Scientist: The target is an FZ domain-containing protein, with the sequence: MSHTLFTCEPVHVQWCHGMPYNTTFFPNMLEHYDQDIAAVKMKPFMPLASLRCSPEVHLFLCQAFVPECTDHTRVLRPCKELCERVLSDCSRDMLTFGISWPSELQCDR

The starting minibinder is: SPPPVSPEFARIYEEFKARLRAGRATEADADRLARAFVAEGLGEDDRRRVEGRIRDYNPALAERWRRAVERELA

Computed backbone of the complex, before any changes:
């Protein structure tokens, strides 16, 4: 029987500590394998939150990069509707800042 | 639920992760982890996850580790 080395862990990425969850599980949907790497890879998108192009962009980014863990074996993904609202609301600012929406964050269900 | 890994494996893996994050993990470190991994009897899901973690920091070392695990299983 195989063991799982990866379990739910406390969120330690400072930028995500205000989220409505305090545990995370890796890998995330972007195939990052720890919180330190996810934080580095999330950094280019942080200006979108500072500009407040969407009231939900901070939550969306944390859900994608530092996802909530609800048990030892599952990772919650951002819902499609949230993704679509953020992408729609922030598209102009993404163009202005030269931010490309990665294929891994496409709003597929 | 599956039992936790042995304290010995946990120590080896935590030391390896610290060295990996610091950019100081060596091929010898990877080989040591591969021997411990196989001896612990961990499965394919854990293998892919450990390899992915190594690859985030050092793709060449991830390849070394993958091959080392394969040799230990042979």
């Amino acid at each position: 029987m195989s063991h799982t080395l990866f379990t739910c862990e406390p969120v330690h990425v400072q930028w995500c500590h205000g989220m409505p969850y305090n545990t995370t599980f890796f890998p995330n949907m972007l195939e990052h394998y720890d919180q330190d790497i996810a934080a580095v890879k999330m950094k280019p998108f942080m200006p979108l939150a500072s500009l407040r192009c969407s009231p939900e962009v901070h939550l969306f980014l944390c859900q994608a990069f530092v996802p909530e863990c609800t048990d030892h074996t599952r990772v919650l993904r951002p819902c499609k509707e949230l993704c679509e609202r953020v992408l729609s609301d922030c598209s102009r600012d993404m163009l202005t800042f030269g931010i490309s929406w990665p294929s891994e964050l496409q709003c597929d269900r | 639920s599956p039992p936790p890994v042995s304290p010995e494996f946990a120590r080896i893996y935590e030391e390896f992760k610290a060295r990996l994050r610091a950019g100081r993990a060596t091929e010898a470190d990877a080989d040591r982890l591969a021997r411990a991994f196989v001896a612990e009897g961990l499965g394919e899901d854990d293998r892919r996850r450990v390899e992915g973690r190594i690859r985030d920091y050092n793709p060449a070392l991830a390849e070394r580790w993958r091959r080392a695990v394969e040799r230990e299983l042979a």

All structures, and all gains or losses in binding, are computed rather than measured.

In the binder's helix 3, R49 lies against the target's F6, F25 and Y33. What does R49V do?

Colleague: Predicted binding is weaker, and no reliable pose emerges. Valine is probably too short to reach across those aromatic rings.

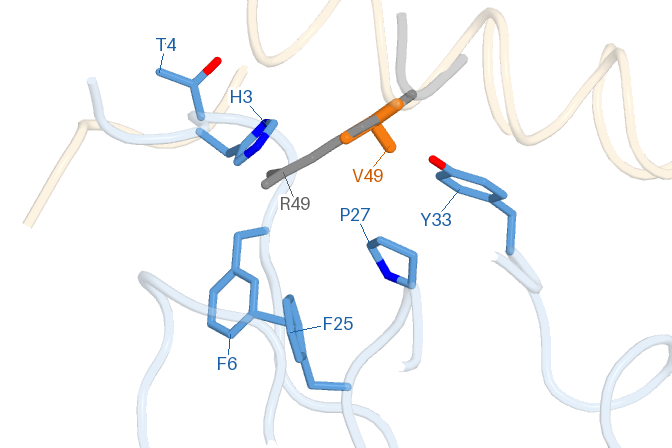
R49V near target F6, F25 and Y33, with the old side chain gray, the new one orange and target residues blue. These views use one predicted model apiece and draw its polar contacts as dashes; the description keeps to bonds found in a majority of the models.

Scientist: On the same helix, R53 touches target F6 and forms a salt bridge with D34. What about R53D?

Colleague: Predicted binding is far weaker, with the binder's placement uncertain. Reversing the charge likely turns attraction to D34 into repulsion.

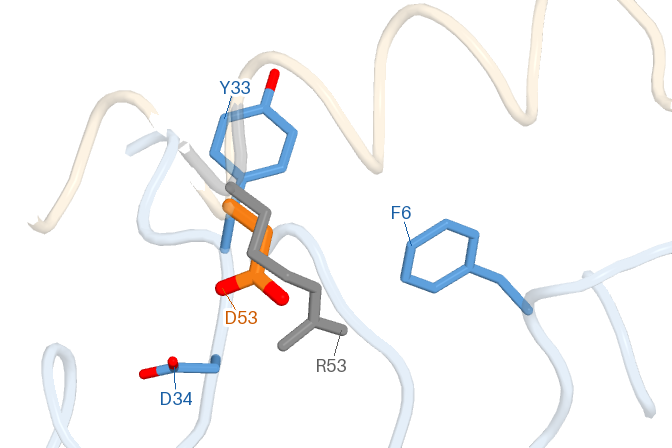
R53D beside target F6, Y33 and D34.

Scientist: Y13, in helix 1, rests on target L5. How does Y13M fare?

Colleague: It weakens predicted binding. There is no trustworthy pose to inspect, but flexible methionine may support the leucine less well than a rigid ring.

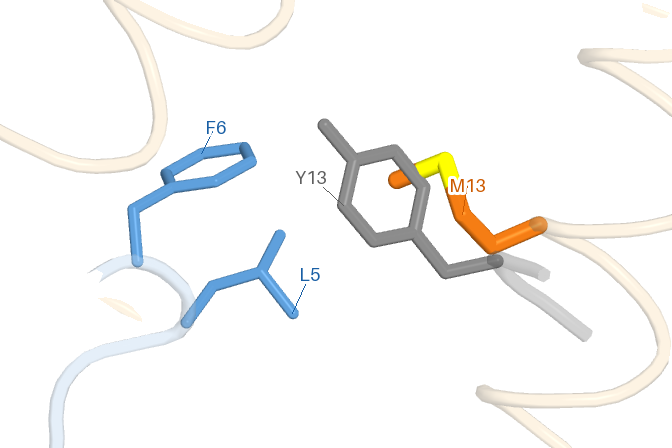
Y13M with target L5 and F6.

Scientist: P2, in the binder's opening loop, grazes target H3. And P2N?

Colleague: Predicted binding is about the same, so proline stays. Asparagine meets target T4, while binder D46 loses its hydrogen bond to that residue's backbone, perhaps an even trade.

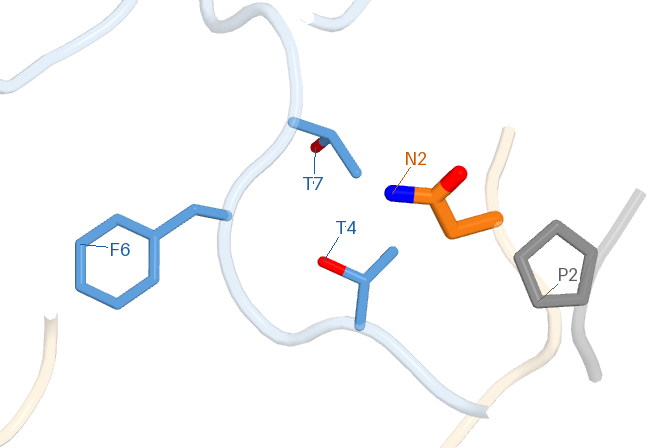
P2N near target T4, F6 and T7, with the old binder laid onto the new pose.

Scientist: D56, in helix 3, contacts target Y33 and I37 and hydrogen-bonds to the Y33 backbone. What happens with D56H?

Colleague: Predicted binding becomes much weaker, and the complex cannot be modelled with confidence. A bulkier ring presumably cannot reproduce the small carboxylate's bond to the backbone.

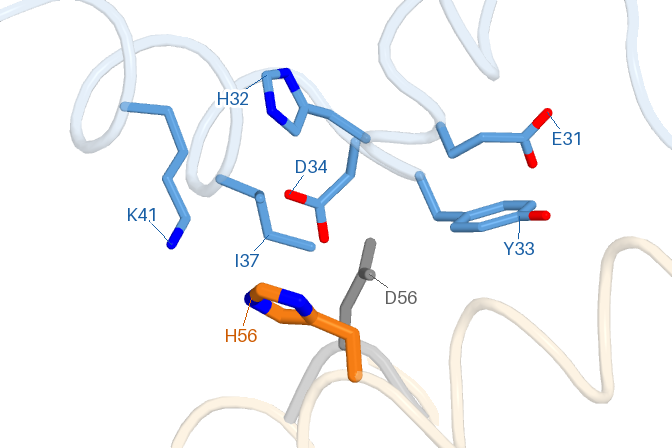
D56H among target H32, Y33, D34 and I37.

Scientist: Back in the opening loop, P3 sits against target H3. What does P3Q give?

Colleague: Stronger predicted binding, so this variant becomes the template. Q3 touches target M1 and makes backbone-to-backbone hydrogen bonds with S2 and T4. Binder R49 gains a bond to the target's F26 backbone, and binder V50 meets F6, although binder L42 leaves L5 and D46 loses its T4 bond. Unlike proline, glutamine has a backbone NH and room to flex, which may let the two chains pair.

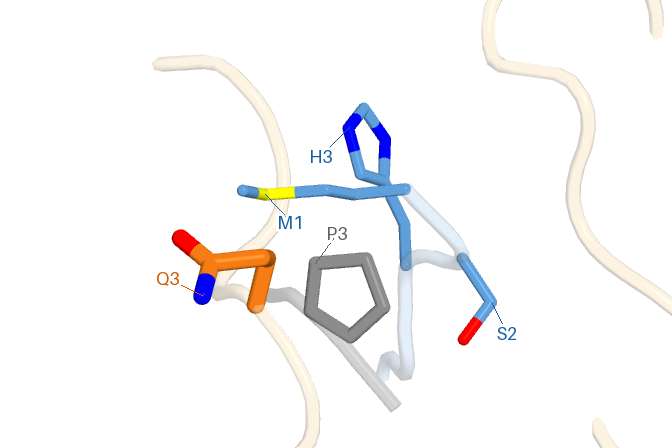
P3Q alongside target M1, S2 and H3.

Scientist: Its neighbour P4 only brushes target H3 and T4. What if P4E is added?

Colleague: Predicted binding is stronger, making P3Q/P4E the template. Glutamate itself hardly touches H3, but the binder repositions: its Q3 and V5 backbones pair with target L5 and H3, respectively. Some packing goes, including binder Y13 on L5 and L42 on H3. Removing the proline may ease strand-like pairing, and the charge may also contribute.

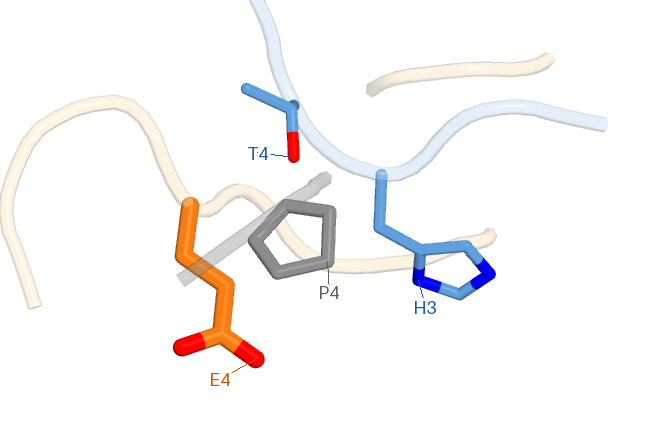
P4E next to target H3 and T4.

Scientist: With that glutamate just skimming target H3, how does E4D compare?

Colleague: Predicted binding is essentially unchanged, and E4 stays. Aspartate contacts target S2 and hydrogen-bonds to T4 with no net gain, suggesting that the acid's length matters little.

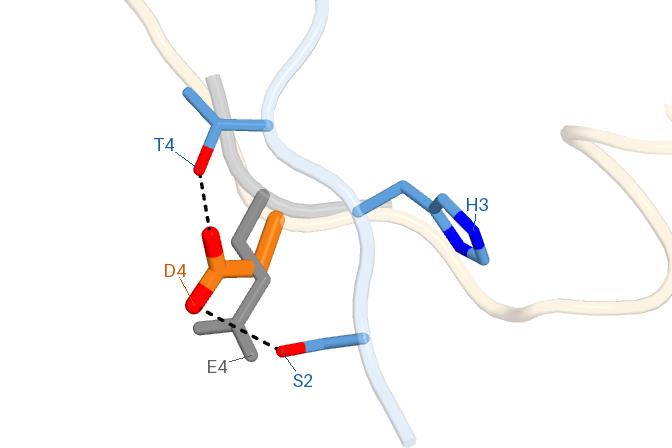
E4D with target S2, H3 and T4.

Scientist: In this template, R49 lies on target F25 and Y33 and bonds to the F26 backbone. What about R49G?

Colleague: Predicted binding is far weaker. Glycine makes only glancing contact with target F6 and Y33, the pose moves, and binder Q3 and V5 lose their pairing with L5 and H3. Arginine seems to hold the whole binder in register, and glycine may also loosen the helix.

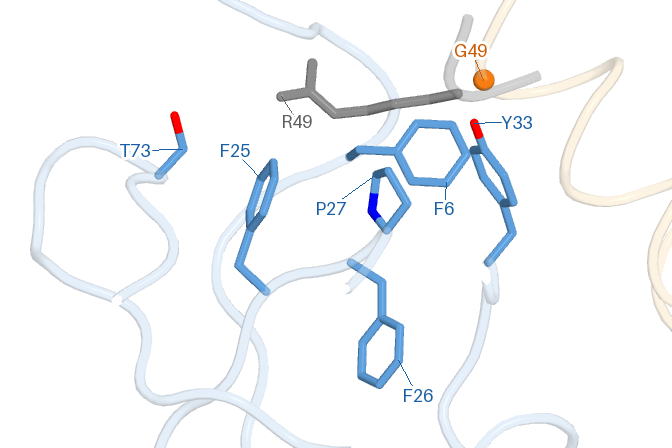
R49G facing target F6, F25, F26 and Y33.

Scientist: R48, next door in helix 3, scarcely reaches target Y33. What does R48P do?

Colleague: That mutation weakens predicted binding. Proline has the same faint contact, but binder R49 comes off Y33 and binder F9 off F6, despite new packing elsewhere. Proline probably distorts the helix that presents R49.

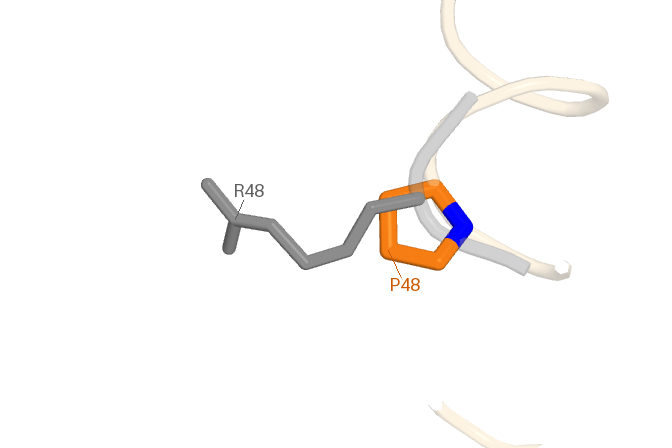
R48P, with no target residue close enough to be drawn.

Scientist: Returning to loop residue E4 and its light touch on target H3, what about E4K?

Colleague: Much weaker predicted binding results. Lysine rests on target S2, and binder R49 loses its bond to F26, though other contacts form, including a salt bridge from binder R21 to target D34. Since both acids fare alike, negative charge seems preferred here, but the contacts don't show why.

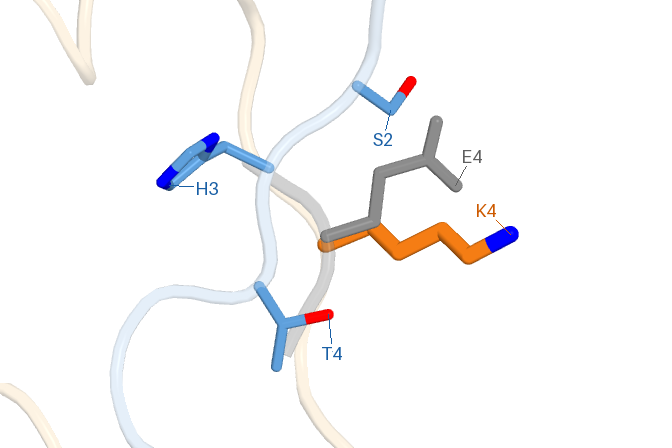
E4K near target S2, H3 and T4.

Scientist: Y57, in helix 3, leans on target D34 and I37 and hydrogen-bonds to D34. How does Y57F turn out?

Colleague: Predicted binding holds about level, and the template keeps tyrosine. Phenylalanine preserves the packing without the hydrogen bond, while binder R21 and D56 gain polar contacts with D34. Either the hydroxyl adds little or those contacts compensate.

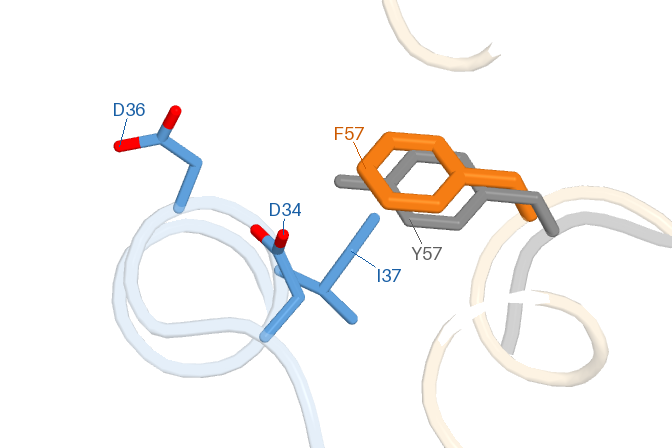
Y57F beside target D34, D36 and I37.

Scientist: G52, also in helix 3, makes minimal contact with target Y33. And G52N?

Colleague: This variant's predicted binding is far weaker. Asparagine presses on Y33 and hydrogen-bonds to it, but the binder shifts, and its Q3 and V5 lose their pairing with target L5 and H3. Glycine likely allows a close approach that the added side chain obstructs.

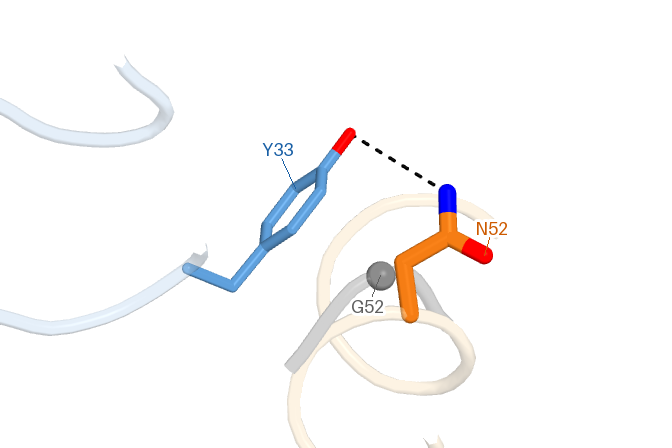
G52N next to target Y33.

Scientist: D46, earlier in that helix, now sits against target F6. What comes of D46F?

Colleague: Predicted binding is weaker. The new ring still meets F6, but binder F9 and L42 lose their hold on it, and R49 trades target Y33 for F6. The larger side chain may crowd out neighbours that already cover that ring.

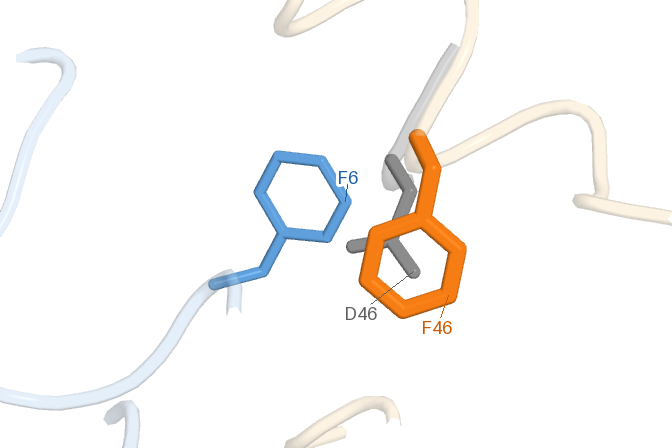
D46F with target F6.

Scientist: Given R49's contacts with target F25, Y33 and the F26 backbone, how does R49W do?

Colleague: Binding is predicted to be much weaker, with no dependable pose. Tryptophan is large, but probably lacks the flexible reach to lie along the rings while bonding to the backbone.

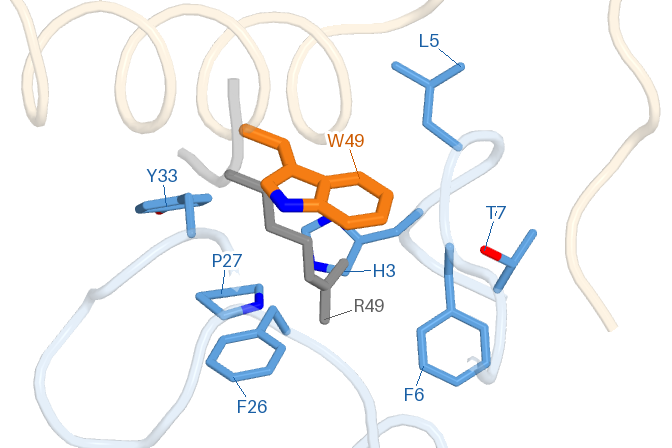
R49W near target F6, F26, P27 and Y33.

Scientist: And R49P, replacing the same arginine at those same contacts?

Colleague: Predicted binding is again far weaker, and the docking is uncertain. Proline cannot donate that hydrogen bond and likely disrupts the helix as well.

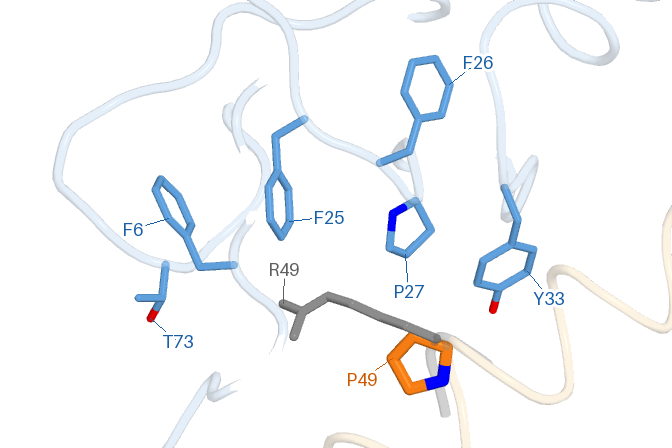
R49P facing target F6, F25, F26 and Y33.

Scientist: Which design comes out best overall?

Colleague: P3Q/P4E, with far stronger predicted binding than the start and a confidently modelled interface. Its sequence is: SPQEVSPEFARIYEEFKARLRAGRATEADADRLARAFVAEGLGEDDRRRVEGRIRDYNPALAERWRRAVERELA

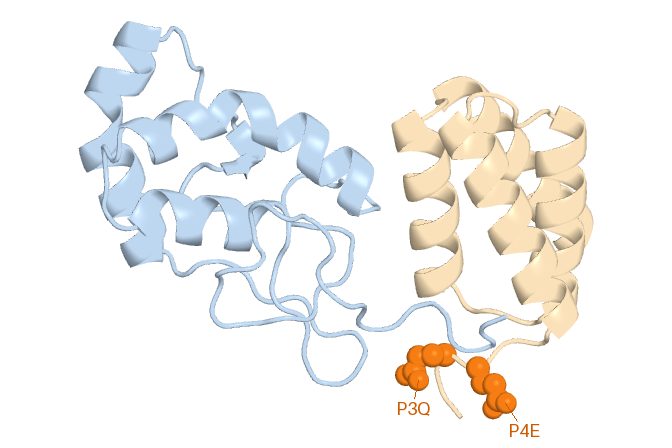
The final complex, with the target pale blue, the binder pale orange and the P3Q/P4E side chains as orange spheres.

Scientist: So what does this target want from a binder?

Colleague: The predictions favor an opening loop that pairs backbone to backbone with target H3 and L5, through binder V5 and Q3. Glutamine at position 3 and an acid at 4 are preferred to proline, and lysine at 4 is best avoided. Nearby, binder F9, Y13, L42, D46 and V50 surround target F6, with tyrosine favored over methionine at 13 and aspartate over phenylalanine at 46.

Along helix 3, they favor arginine at 49 to reach target F25, Y33 and the F26 backbone, arginine at 53 to pair with target D34, and aspartate at 56 to bond to the Y33 backbone. Position 57 takes tyrosine or phenylalanine against target D34 and I37. They also favor keeping glycine at 52 and leaving proline out of this helix, since an added contact or a change at the edge can disturb the fit elsewhere.